The target is fungal thymidylate synthase.

Target sequence: MTVSPNTAEQAYLDLCKRIIDEGEHRPDRTGTGTKSLFAPPQLRFDLSNDTFPLLTTKKVFSKGIIHELLWFVAGSTDAKILSEKGVKIWEGNGSREFLDKLGLTHRREGDLGPVYGFQWRHFGAEYKDCDSDYTGQGFDQLQDVIKKLKTNPYDRRIIMSAWNPPDFAKMALPPCHVFCQFYVNFPTSSPDPNNPKQAKTAKPKLSCLLYQRSCDMGLGVPFNIASYALLTKMIAHVVDMDCGEFIHTLGDAHVYLDHIDALKEQFERIPKQFPKLVIKEERKNEIKSIDDFKFEDFEIVGYEPYPPIKMKMSV

Starting binder: SKEEKRQEYVTPADVMLYQLNRALDHNYDVYVASGRKDEYNSAAAEIFQVFQGKMDDVLNLPLN

Computed backbone of the complex, before any changes:
């Protein structure tokens, strides 16, 4: 049996190419601009057999993805917690200088406001600062998703949303990845929870659909794919399911003109097999809650990407 | 000039460039909405310098 081509990564590359060839030129803050398609066909990534969609046609920074997601799950909005782990991806957004330019002059450095983690774990609570204790306040969307998956997996409202307009003025960044919806597939060999007399042979499969309103195809989307695939695998473990698919639904899908040459270099590369992401065996029985995961619980196996490609940016 | 502001970044910093783009877009929208569009270019230059210092730090982060 031959190794199957990585058609999922090829679909990402083909979408980038289509945006470059057919997209509408739109001016941006600098006048250089982007090429854009609105609501192009969605991307699909199979997560079965521990498959983890880190793009192979250029290297993706996986350690930062894992640390950031655990930080979101913890409900943290403090960029300094990530920086203390060597992950500085939010440090600029929490800088004194940036917060002041947004009029957030009374916000301490590192306090990002009610961003993703707050919305996931405390939706609707009044945000004060990143140092306050929000235990029991607001609506815990992440736990609600898990409860529904365990008790009513056919529910059509298994949704987690970061879109909370009253809080936007308090945020260092409004959300680009807006909400996700979870869906459970019951293979014919797995029990239907509404018909428990069926014989068990395979676990249900958990899929995640992400709606992302603004999709930087060259820089952001590779990171966003891996982040939500990881979230799906974490939730699937907690609810005792296998993974199905990650589905990336895109609103404004764009390529910056400055990135076109780099992407054209990437298009010449043939996608390799995706790596696997596994939870270490000795930890599987200790991880019962979404809050139990640690960075060291994960191992990425067989990631052999092509070399990095430099990107440019206009200010 | 616009070309003098362009900088090349290595792939390990891609997520930092992504965050910078989002920050500059948001700052632009805030300044436009508040009638301060004329102040944006000066603010953007300062924001870029802050992020660039952070990106230089990130270039030494371990890869996978």

All structures and binding outcomes here are computed predictions, and none has been measured experimentally.

## Mutant 1: position 7

The edit puts methionine in place of Gln7, a helix 1 residue that only grazes the target's Met311, Lys312 and Met313. The predicted interaction is weakened. The mutant cannot be placed reliably on the target, so its contacts offer no explanation. The starting binder remains the running best.

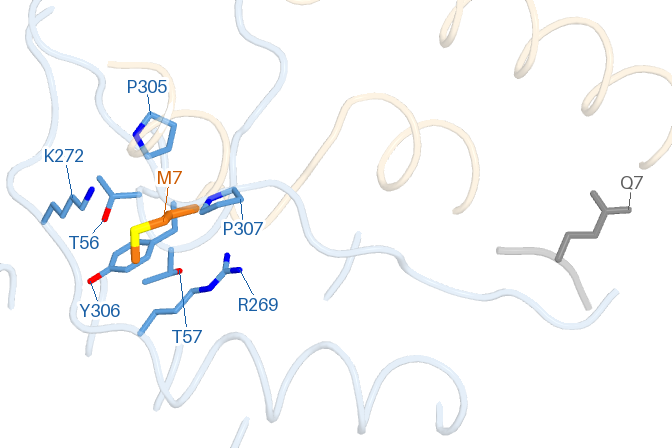
Methionine (orange) in place of Gln7 (gray), overlaid on the earlier design's pose, with target residues including Thr56, Tyr306 and Pro307 in blue. These views use one predicted model apiece and draw its polar contacts as dashes; the text counts only contacts that most of the models share.

## Mutant 2: position 41

Proline replaces Asn41, which sits in helix 2 without a lasting target contact. Modelled engagement intensifies greatly, making this the running best. Pro41 has no stable contact either, but binder Tyr18 gains a hydrogen bond to target Asn224, and binder Arg22 to the target's Pro174 backbone. The proline may act indirectly, by adjusting how the helices sit.

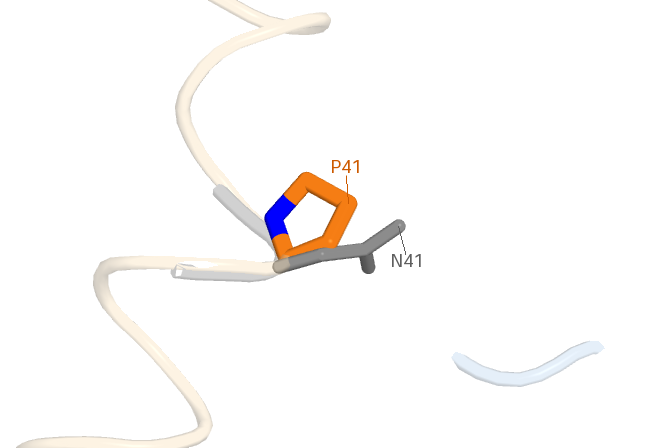
Proline in place of Asn41, with no target residue near enough to show.

## Mutant 3: positions 11 and 19

In helix 1, alanine replaces Thr11, which rests against target Lys59, Val60 and Phe61, and asparagine replaces Gln19, which hydrogen-bonds to target Asn93. Predicted binding stays about level, and neither edit is kept. Ala11 retains only Phe61, while Asn19 bonds to the target's Ile89 backbone and, through its own backbone, to Asn93. These bonds may offset the lost packing.

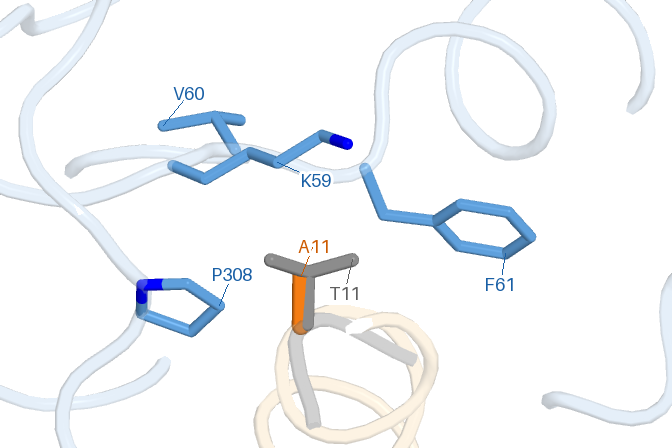
Alanine in place of Thr11, with target Lys59, Val60, Phe61 and Pro308.

## Mutant 4: positions 27 and 48

Leucine replaces Asn27, which skims target Phe98, Lys101 and Leu102 from helix 1, and arginine replaces Phe48, which meets target Val315 from helix 2. The computed interaction is greatly strengthened, and both edits join the running best. Leu27 settles against Phe98 and Lys101, and Arg48 against target Met313. Leucine plausibly suits that largely nonpolar patch better than an amide, but neither edit can be credited alone.

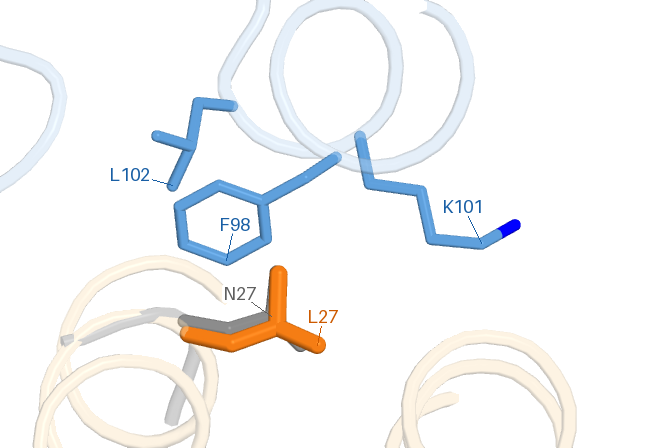
Leucine in place of Asn27, with target Phe98, Lys101 and Leu102.

## Mutant 5: positions 20 and 51

Tyrosine replaces Leu20, which touches target Met313 from helix 1, and lysine replaces Phe51, which covers target Gly92 and Asn93 from helix 2. Predicted engagement fades sharply, and both edits are dropped. The positions trade partners, with Tyr20 on Gly92 and Lys51 on Met313. Extra bulk and a new charge probably disturb a fitted hydrophobic pair, though either edit could be responsible.

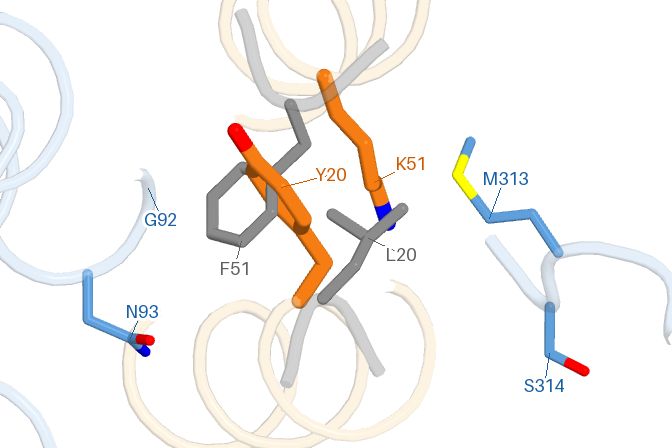
Lysine in place of Phe51 and tyrosine in place of Leu20, with target Gly92, Asn93 and Met313.

## Mutant 6: positions 9 and 43

Leucine replaces Tyr9 in helix 1, which has no persistent contact in the running best, and methionine replaces Ala43 in helix 2, which touches target Lys101. Modelled binding stays about level, so neither is kept. Leu9 finds no regular partner, and Met43 still meets Lys101, suggesting that alanine is large enough there.

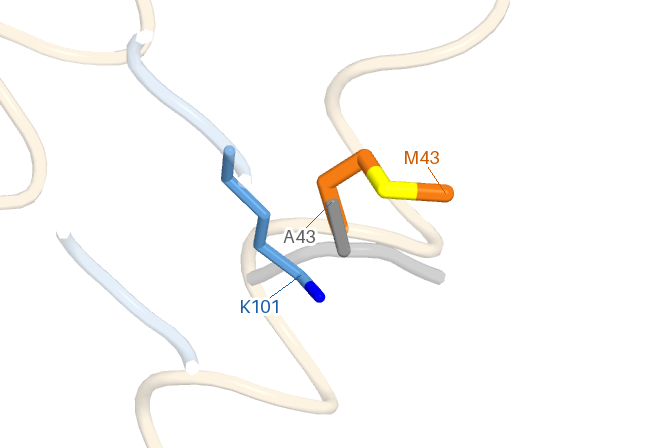
Methionine in place of Ala43, with target Lys101.

## Mutant 7: position 22

Lysine replaces Arg22, which lies along target Leu173 and Cys176 from helix 1. The predicted interaction is essentially preserved, and arginine stays. Lys22 touches the same residues, probably because both side chains offer a long aliphatic stem.

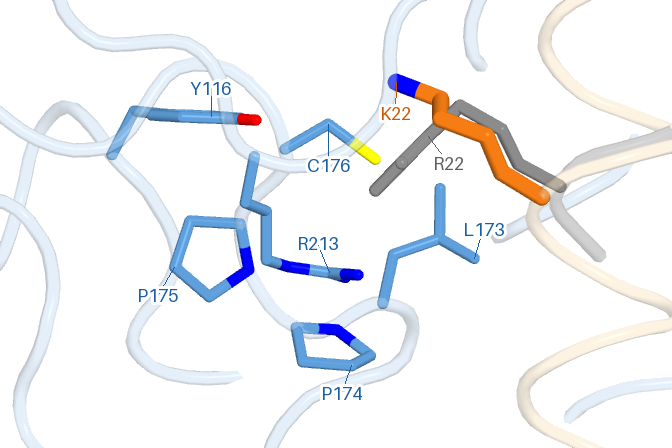
Lysine in place of Arg22, with target Tyr116, Leu173, Pro174 and Cys176.

## Mutant 8: position 12

Glutamate replaces Pro12, a helix 1 residue leaning on target Phe61. Computed engagement intensifies greatly, and this becomes the running best. Glu12 keeps Phe61 and adds a hydrogen bond to the target's Lys88 backbone. Binder Glu8 and Val15 also reach Phe61, and Gln7 meets target Lys59, although binder Asp14 loses its salt bridge to target Lys58. Removing proline may let the helix seat more closely, with the new bond perhaps helping.

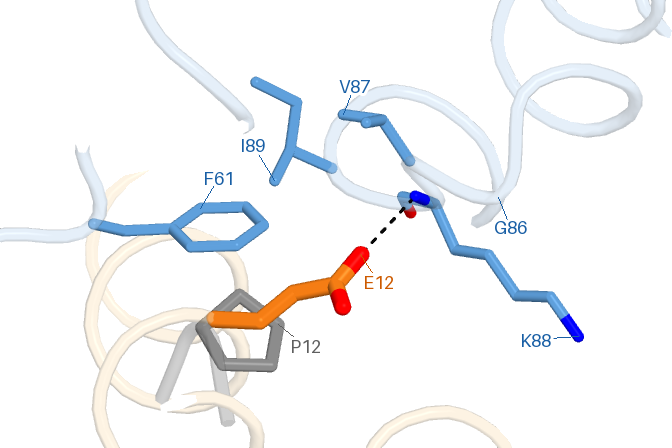
Glutamate in place of Pro12, with target Phe61, Gly86 and Lys88.

## Mutant 9: positions 11 and 48

Isoleucine replaces Thr11, nestled among target Lys59, Val60, Phe61 and Pro308. Tyrosine replaces Arg48, which now touches target Val315 and hydrogen-bonds to its backbone. Predicted binding stays about level, and neither edit carries forward. Ile11, branched like threonine, keeps all but Val60. Tyr48 contacts target Met313 and Val315, which may compensate for the lost bond.

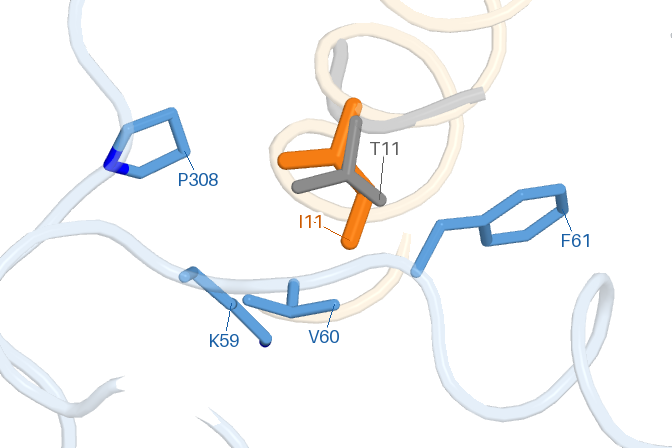
Isoleucine in place of Thr11, with target Lys59, Val60, Phe61 and Pro308.

## Mutant 10: positions 25 and 48

Tyrosine replaces Asp25, the helix 1 salt-bridge partner of target Arg29, and serine replaces Arg48, beside target Val315. The modelled interaction is roughly preserved, leaving the running best unchanged. Tyr25 lies against target Arg29 and Thr30, while Ser48 hardly reaches the target. Aromatic packing may stand in for the charge pair, and Arg48's bond appears dispensable here.

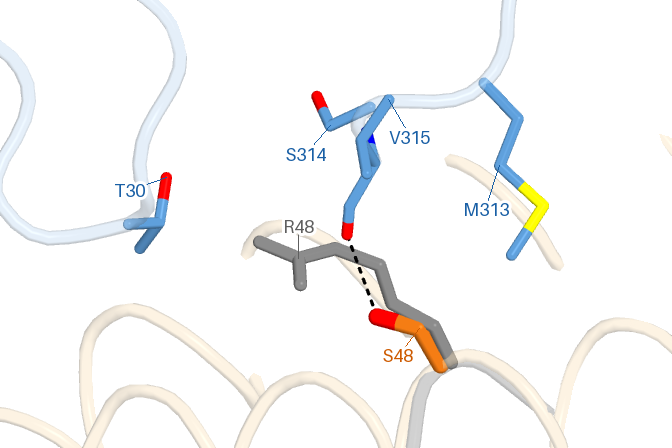
Serine in place of Arg48, with target Thr30, Met313 and Val315.

## Mutant 11: position 51

Tyrosine replaces Phe51, whose ring covers target Gly92 and Asn93. Engagement is expected to remain about steady, and phenylalanine stays. Tyr51 still rests on Gly92 and hydrogen-bonds to both residues. Those bonds may only repay the cost of taking the hydroxyl out of water.

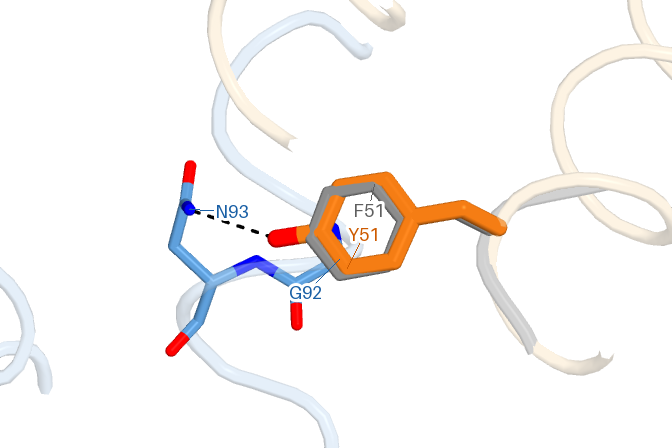
Tyrosine in place of Phe51, with target Gly92 and Asn93.

## Mutant 12: positions 18 and 30

In helix 1, valine replaces Tyr18, which contacts target Asp216, Leu219 and Gly220 and hydrogen-bonds to Asn224. Phenylalanine replaces Val30, next to target Leu102. Computed binding stays about level, and neither is kept. Val18 retains Leu219 and Gly220, and Phe30 retains Leu102. That packing may be enough at position 18, unless the other edit masks a loss.

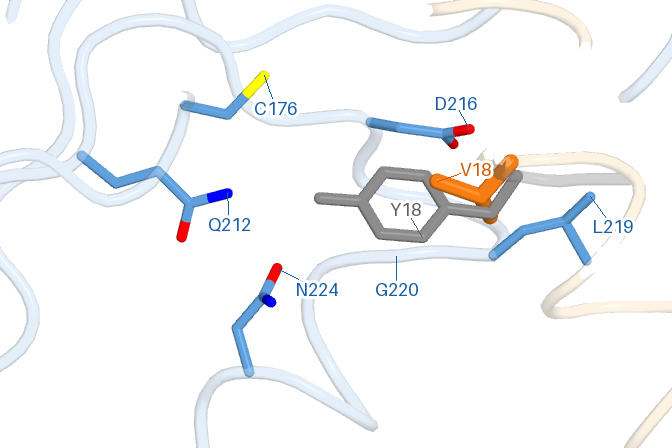
Valine in place of Tyr18, with target Asp216, Leu219, Gly220 and Asn224.

## Mutant 13: positions 26 and 43

Phenylalanine replaces His26, which sits against target Leu102, Leu173 and Pro174 from helix 1, and glutamine replaces Ala43, beside target Lys101. The predicted interaction is broadly preserved, and the running best stands. Phe26 exchanges Leu173 for target Ala172, and Gln43 hydrogen-bonds to Lys101. Either ring seems to fit, and losses elsewhere, including binder Tyr18's bond to target Asn224, may cancel any gain.

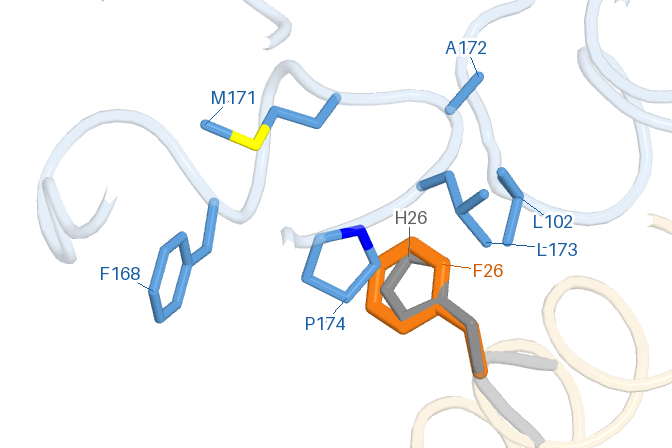
Phenylalanine in place of His26, with target Leu102, Ala172, Leu173 and Pro174.

## Mutant 14: position 48

Lysine replaces Arg48, which touches and hydrogen-bonds to target Val315. Modelled engagement remains about steady, so arginine stays. Lys48 keeps the bond to the Val315 backbone and lies against target Met313. Together with the tyrosine and serine mutants, this suggests a permissive position.

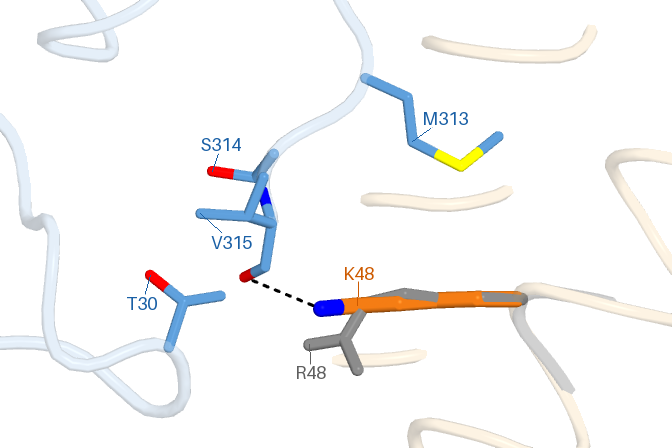
Lysine in place of Arg48, with target Met313, Ser314 and Val315.

## Mutant 15: position 36

Leucine replaces Arg36, a helix 2 residue that just brushes target Lys101. Predicted binding stays about level, and the edit is set aside. Leu36 makes no lasting contact, so the position is probably too peripheral to matter much.

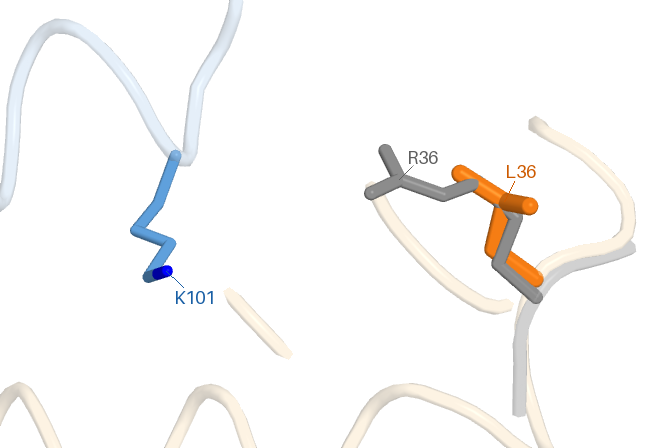
Leucine in place of Arg36, with target Lys101.

## Mutant 16: positions 12 and 21

In helix 1, glutamine replaces Glu12, which meets target Phe61 and the Lys88 backbone. Histidine replaces Asn21, which hydrogen-bonds to target Arg29 and touches Tyr256. The computed interaction is essentially preserved, and neither is kept. Gln12 holds glutamate's contacts and adds a bond to the target's Gly86 backbone, while His21 rests on target Thr30 and Tyr256. A negative charge therefore seems unnecessary at position 12.

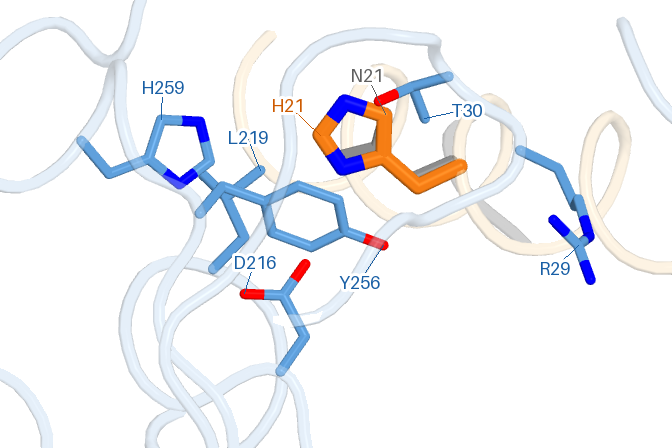
Histidine in place of Asn21, with target Arg29, Thr30 and Tyr256.

## What the predictions favor

The best design overall is mutant 8, with glutamate in place of Pro12, leucine in place of Asn27, proline in place of Asn41 and arginine in place of Phe48. Its interface is confidently modelled, and its predicted binding is far better than the starting binder's.

Final binder: SKEEKRQEYVTEADVMLYQLNRALDHLYDVYVASGRKDEYPSAAAEIRQVFQGKMDDVLNLPLN

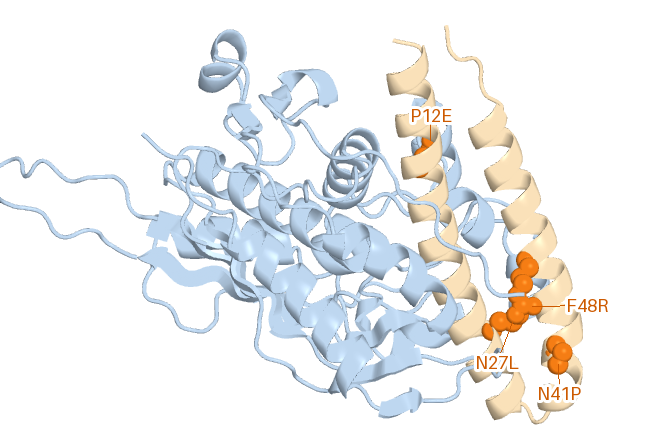
The final complex, with the target pale blue, the binder pale orange and side chains that differ from the start as orange spheres.

Helix 1 carries most of the modelled interface. The predictions favor a helix-compatible residue at binder position 12, such as glutamate or glutamine, that can touch target Phe61 and bond to the Lys88 backbone. Nonpolar surfaces follow along the helix: binder Val15 and Met16 on target Ile89, Leu17 and Tyr18 on target Leu219, a long stem at 22 on target Leu173, and a ring at 26 on target Pro174. Leucine at 27, against target Phe98, is favored too, though it was tested only alongside Arg48.

In helix 2, the predictions favor proline at 41, despite its lack of direct contact, and an aromatic ring at 51 over target Gly92. Binder positions 36, 43 and 48 tolerate varied chemistry, and extra hydrogen bonds at 43 or 51 bring no evident gain. The predictions argue against proline at 12, methionine at 7, and replacing the hydrophobic Leu20 and Phe51 together with tyrosine and lysine.